# Substitutions in a nanobody against a bacterial GDP-mannose pyrophosphatase

A lysine on a strand of a bacterial GDP-mannose pyrophosphatase marked the site addressed by this nanobody. Beside it lay a helix bearing a methionine and several charged residues, and a glycine-rich loop.

Target sequence: MEKKIRTIAALNSHNVSVNLDEVILRNGKRGERIKIIHPEAAAVIPFLSEDEILMVRQYRYALERQTLEIPAGKVDPGETAEECAARELMEETGYKAEKLDLVCTYAPAIGYSSELIHVYSAKILQQAGQGFDQREISSVEKMRLSEVWEMVKKGEIVDGKTLLSLSMLKIVGEP

Starting nanobody: QVQLVESGGGLVQPGRSLRLSCAASGYTVSNSFVAWYRQAPGKQRELVASIYGDRSPYYADSVKGRFTISRDNGKNTVYLQMNSLKPEDTAVYYCNVGVINYWGQGTQVTVSS

The predicted pose of the binder on its target:
Amino acid sequence: MEKKIRTIAALNSHNVSVNLDEVILRNGKRGERIKIIHPEAAAVIPFLSEDEILMVRQYRYALERQTLEIPAGKVDPGETAEECAARELMEETGYKAEKLDLVCTYAPAIGYSSELIHVYSAKILQQAGQGFDQREISSVEKMRLSEVWEMVKKGEIVDGKTLLSLSMLKIVGEP
Amino acid sequence: QVQLVESGGGLVQPGRSLRLSCAASGYTVSNSFVAWYRQAPGKQRELVASIYGDRSPYYADSVKGRFTISRDNGKNTVYLQMNSLKPEDTAVYYCNVGVINYWGQGTQVTVSS
């Protein structure tokens, strides 16, 4: 168990904090830890059919490029992860899920971030509108899984939640 | 706990109007997702109209200009005003609310001479 002595410096933006902490390490010596205090997030693998999914293109400032990803977002105060998954799917794509099934929960950056991502699958979708979050999403893509697998093989998918979610489909065998 | 009760369906002649109502209990319709869907015999359920929060309503192309979705937050009720009805509008109409789905039992609308 490592014990915080003090926060040396902090940066805050919206509901994300970046702290540089002085801590007592397991060996009793003093050390430093960067800790990013981040809300939980939820993501959805949204099946249009057994072999077709919805994905979104969005610009990622930290990578300075567009990426192809499954829909996802931060959990709002008072919201469950399942509610967040449903809301983000609807806002980003204009589709609602009849039902969401939890696939996994994982830490995308365990060495320095508190973020957990809850990944759901949705096997039956219904149109709910034309997408309601136009500022972040540049396009909604209807993708055959075979096409997505080819992109993965070519290294064209770099988003960790997307790669993990697709890999979990292979491991559990029941999309 | 959540109950949605649709009403206002019926048999009408082409060109006439109907107003559907969906009274909600156990769920607050203000600032949420509300929608009307319809299902004709042998067809898949389709979106007719929706409102999300305080944003402008969405309408399917087949009903634009003829149908109007609205809500009365004081009565916790969602409405669908259906004007210039056509035989193609014949279906069971369902109220739907929330990002996690809550459905009514449906109300039949039949447009026939």

Residues were numbered sequentially along each chain, not by an antibody scheme. All structures and outcomes were predicted by computation, and none was measured. Each design was made from, and compared with, the best sequence so far, called the parent sequence.

## Design 1: Y52F/Y58N

In the binder's CDR2, Y52 lay against target M90, E91 and F132 and hydrogen-bonded to E91. Binder Y58 hydrogen-bonded to target Q127 and rested on G129 and Q130. With Y52F/Y58N, the binder ranked far below the parent sequence in predicted binding. No reliable pose emerged. Losing the hydroxyl at 52, the ring at 58, or both could have been responsible.

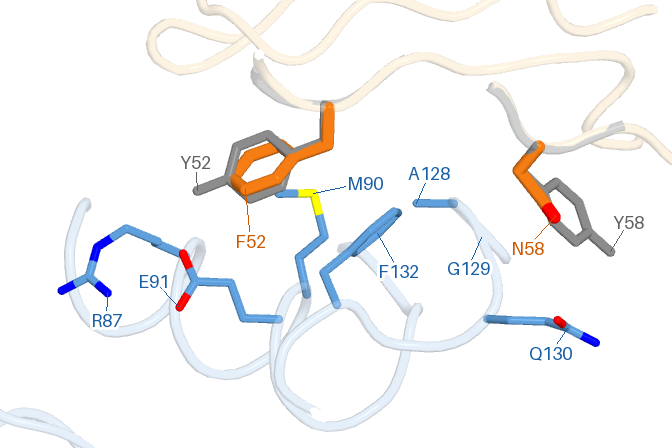
Y52F/Y58N laid onto the parent pose, with old side chains in gray, new ones in orange and target residues, including M90, E91 and Q130, in blue. The close-ups each come from a single predicted structure, whose polar contacts are dashed; only those that persist from model to model count as bonds in the text.

## Design 2: S50G/Y52M

This design again replaced binder Y52, along with CDR2 residue S50, which hydrogen-bonded to the backbone of target A128. The variant was predicted to be a much weaker binder than the parent sequence, and its placement was uncertain. Neither new side chain had a hydroxyl, which may have mattered at either position.

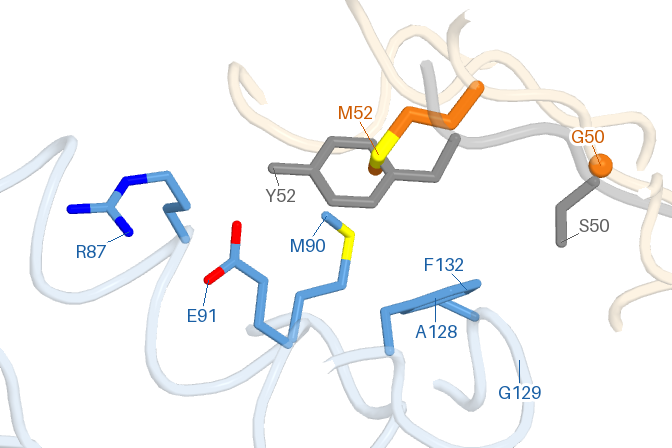
S50G/Y52M laid onto the parent pose near target M90, E91 and A128.

## Design 3: Y52V

Here binder Y52, the partner of target M90, E91 and F132, was changed alone. Modelled binding after Y52V was greatly reduced, and no dependable pose was found. Valine was probably too short to span the helix and loop, and it could not hydrogen-bond to E91.

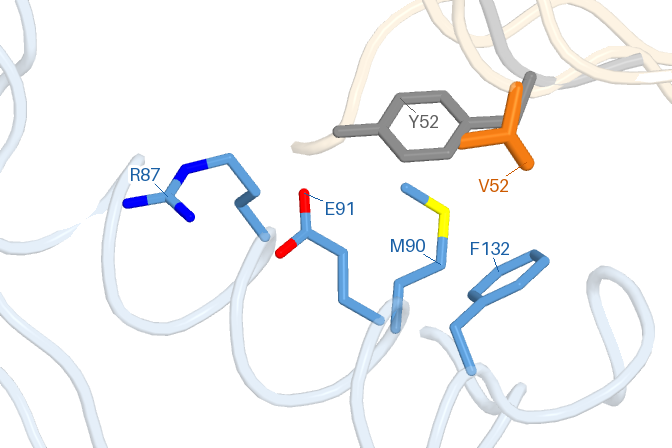
Y52V beside target M90, E91 and F132.

## Design 4: F33M/V97A

Binder F33, in CDR1, sat against target M90, K96 and A128, whereas binder V97, in CDR3, only grazed target K96. With F33M/V97A, the binder was expected to rank far below the parent sequence. The complex was poorly defined. The more extensive contacts of F33 made its loss the likelier cause, but the pair could not establish this.

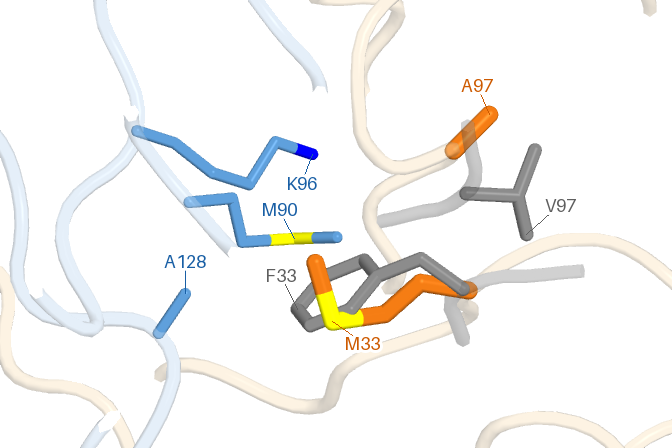
F33M/V97A laid onto the parent pose near target M90, K96 and A128.

## Design 5: F33M

The same substitution of binder F33 was made with V97 retained. As a variant of the parent sequence, F33M was a much weaker predicted binder, again without a settled pose, so it sufficed for a large loss. A flexible hydrophobic chain apparently could not replace a flat ring against target M90 and K96.

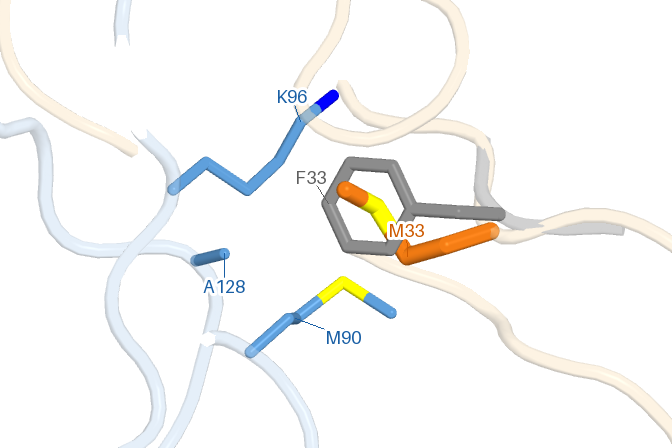
F33M laid onto the parent pose among target M90, K96 and A128.

## Design 6: N96L

Binder N96, in CDR3, hydrogen-bonded to target K96. Computed binding after N96L fell sharply, and the nanobody could not be placed reliably. Leucine, similar in size but nonpolar, presumably left the lysine's charged tip short of a partner.

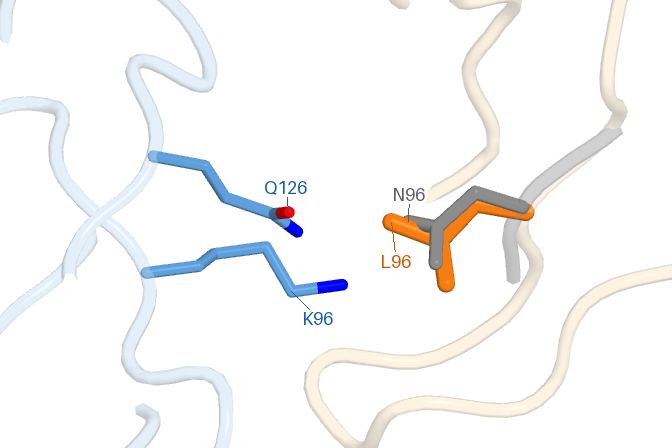
N96L laid onto the parent pose near target K96 and Q126.

## Design 7: F33S

Serine replaced the binder ring that met target M90, K96 and A128. With F33S, the binder was predicted to fall far below the parent sequence. No clear binding mode remained. So small and polar a residue probably left this largely nonpolar patch uncovered.

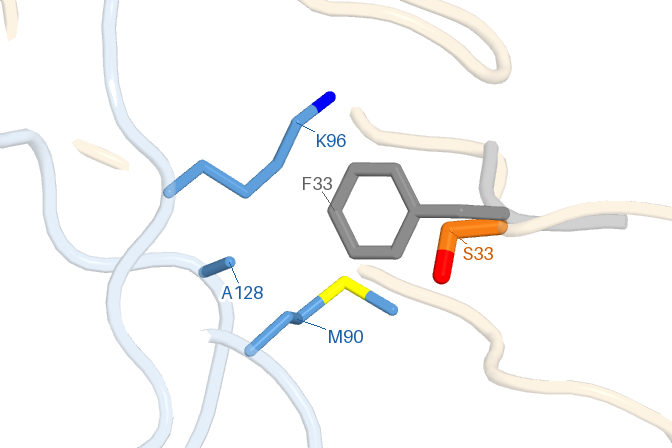
F33S laid onto the parent pose beside target M90, K96 and A128.

## Design 8: R55I

Binder R55, in CDR2, lay along target F132 and hydrogen-bonded to its backbone. The R55I variant was modelled as a much weaker binder than the parent sequence, with an uncertain pose. Short, branched isoleucine may have lacked the reach and flat polar end that suited arginine to this loop.

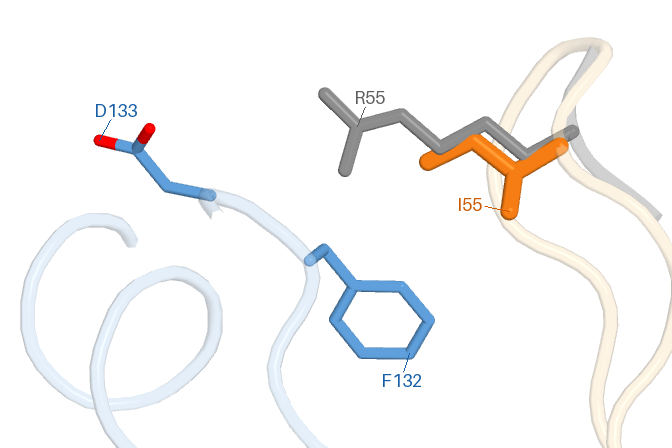
R55I laid onto the parent pose near target F132 and D133.

## Design 9: F33W

Tryptophan replaced binder F33 at its contact with target M90, K96 and A128. Predicted binding after F33W was reduced. The new ring touched the same residues, so the contacts did not explain the decline. Its aromatic face may have preserved the pose while its bulk fitted less well.

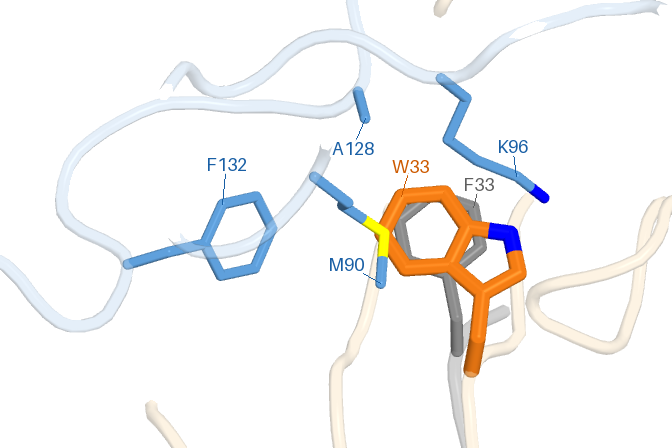
F33W among target M90, K96, A128 and F132.

## Design 10: F33V/N101V

Binder F33 was replaced together with CDR3 residue N101, which hydrogen-bonded to target K96, Q126 and the backbone of A97. With F33V/N101V, the binder ranked far below the parent sequence in the predictions. No trustworthy pose was obtained. Losing either the ring or the amide could have accounted for this.

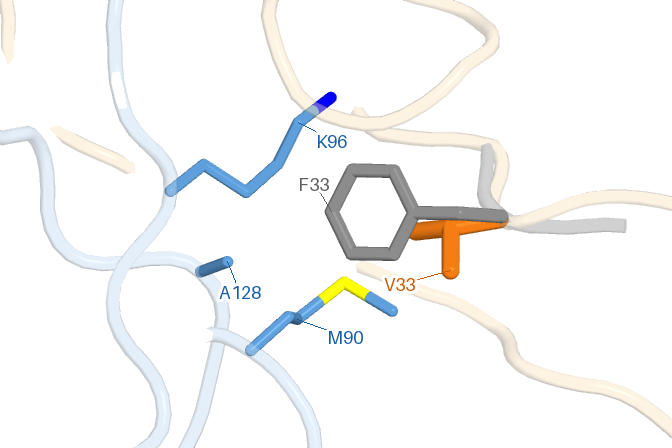
The F33V substitution laid onto the parent pose near target M90, K96 and A128.

## Design 11: G53R

Binder G53, in CDR2, had no lasting contact with the target. As a variant of the parent sequence, G53R was predicted to be a stronger binder. The arginine formed a salt bridge with target E91, which apparently outweighed repulsion from nearby target R87. This design became the parent sequence, carrying R53 forward.

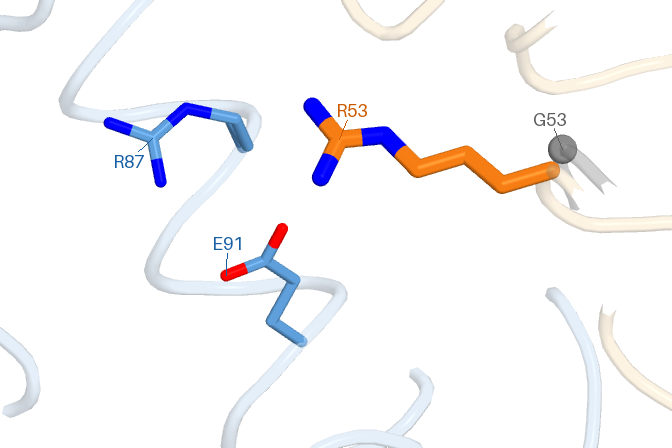
G53R beside target R87 and E91.

## Design 12: G98Q

Binder G98, in CDR3, hydrogen-bonded through its backbone to target K96. Expected binding after G98Q was greatly reduced, and the pose became unreliable. Glutamine has the same backbone groups, so its side chain may have crowded the interface or disfavored a loop shape open to glycine.

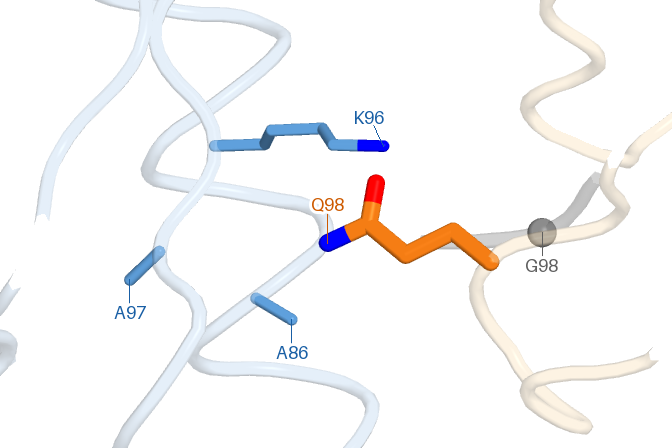
G98Q near target A86, K96 and A97.

## Design 13: F33H/Y52R

Binder F33 and Y52 both contacted target M90, with F33 also meeting K96 and A128, and Y52 meeting E91 and F132. With F33H/Y52R, the binder was computed to rank far below the parent sequence. It had no well-defined placement. Both replacements were more polar and may have suited the methionine poorly, though their effects could not be separated.

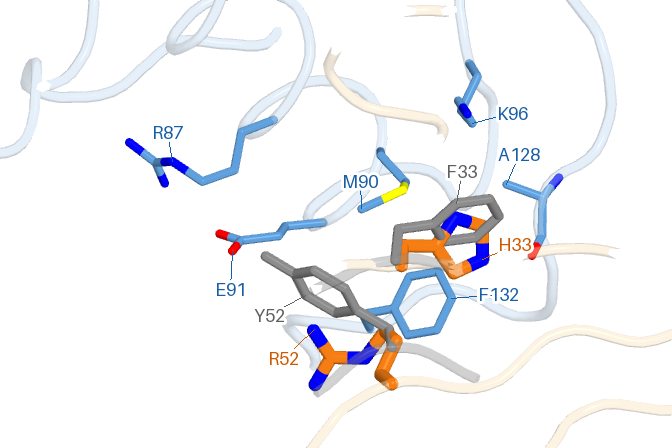
F33H/Y52R laid onto the parent pose near target M90, E91, K96 and F132.

## Design 14: Y52H

Histidine alone replaced binder Y52, the hydrogen-bond partner of target E91. This variant was a much weaker predicted binder than the parent sequence and gave no convincing pose. Although aromatic and able to donate a hydrogen bond, histidine was probably too short to reach E91 while covering target M90 and F132.

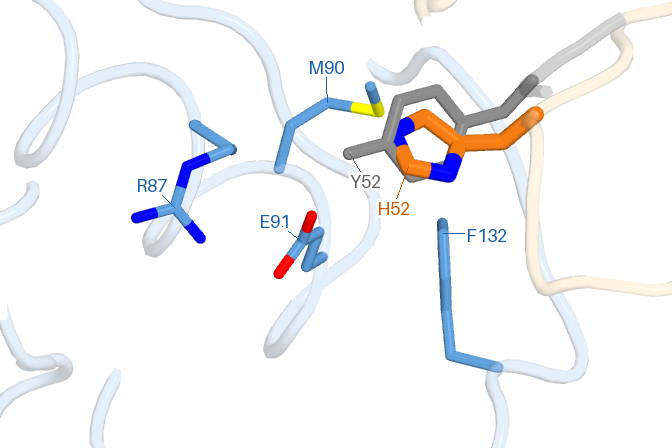
Y52H beside target M90, E91 and F132.

## Design 15: F33Y/I100L

Binder F33 contacted target M90, K96 and A128, and binder I100, in CDR3, rested on target E82 and E83. Modelled binding after F33Y/I100L improved. Both new residues kept those contacts, and Y33 added a hydrogen bond to the backbone of target A128. Elsewhere, target Q127 lost its contact with binder L47 and its hydrogen bond with binder Y58. A hydroxyl added to a ring that already fitted was a plausible source of the gain, but neither substitution was tested alone. Both were retained.

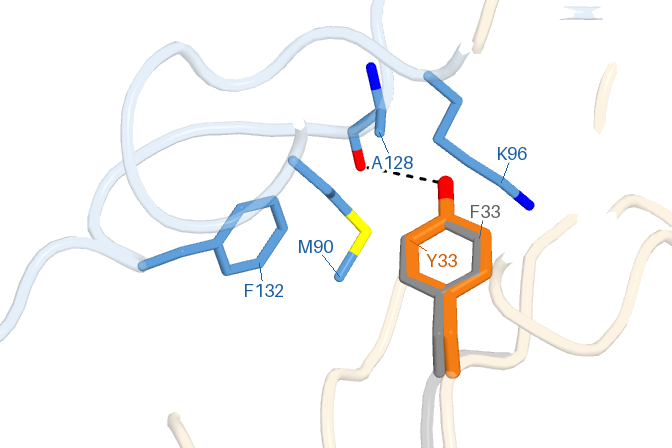
The F33Y substitution among target M90, K96, A128 and F132.

## What the predictions favored at this site

The best design, F33Y/G53R/I100L, ranked far above the starting nanobody in predicted binding, and its interface was modelled with confidence.

Final nanobody: QVQLVESGGGLVQPGRSLRLSCAASGYTVSNSYVAWYRQAPGKQRELVASIYRDRSPYYADSVKGRFTISRDNGKNTVYLQMNSLKPEDTAVYYCNVGVLNYWGQGTQVTVSS

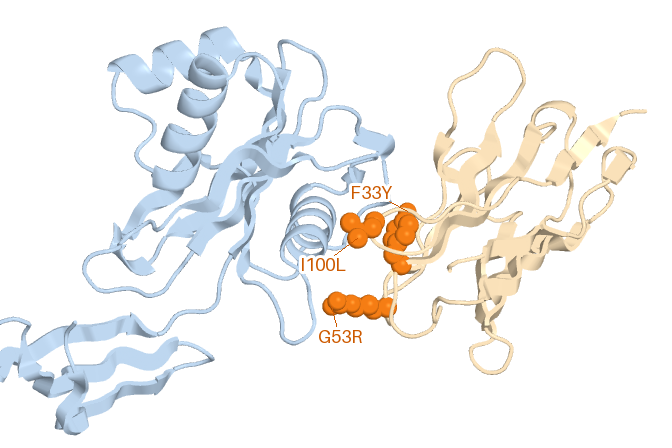
The final complex, with the target in pale blue, the binder in pale orange and the side chains at F33Y, G53R and I100L as orange spheres.

Around target M90, the predictions favored aromatic residues of a particular size. Binder position 33 took phenylalanine or tyrosine, with tyrosine also bonding to the A128 backbone. Position 52 did best as tyrosine, which covered M90 and reached target E91. Arginine at binder 53 gave E91 a charged partner, and arginine at 55 lay against target F132, although its backbone hydrogen bond was absent from the final model.

Target K96 was met by polar groups: the amides of binder N96 and N101 and the backbone of binder G98. Binder V99 and L100 supplied aliphatic contact with the target helix, while S50 and Y58 met the loop. In the framework, Y37 and W103 lay against target Q126 and R45 paired with target E98, though these were never varied.

The predictions argued against nonaromatic residues or tryptophan at binder 33, shorter side chains at 52, and isoleucine at 55. Near target K96, they disfavored exchanging an amide for a hydrophobic group or enlarging the glycine.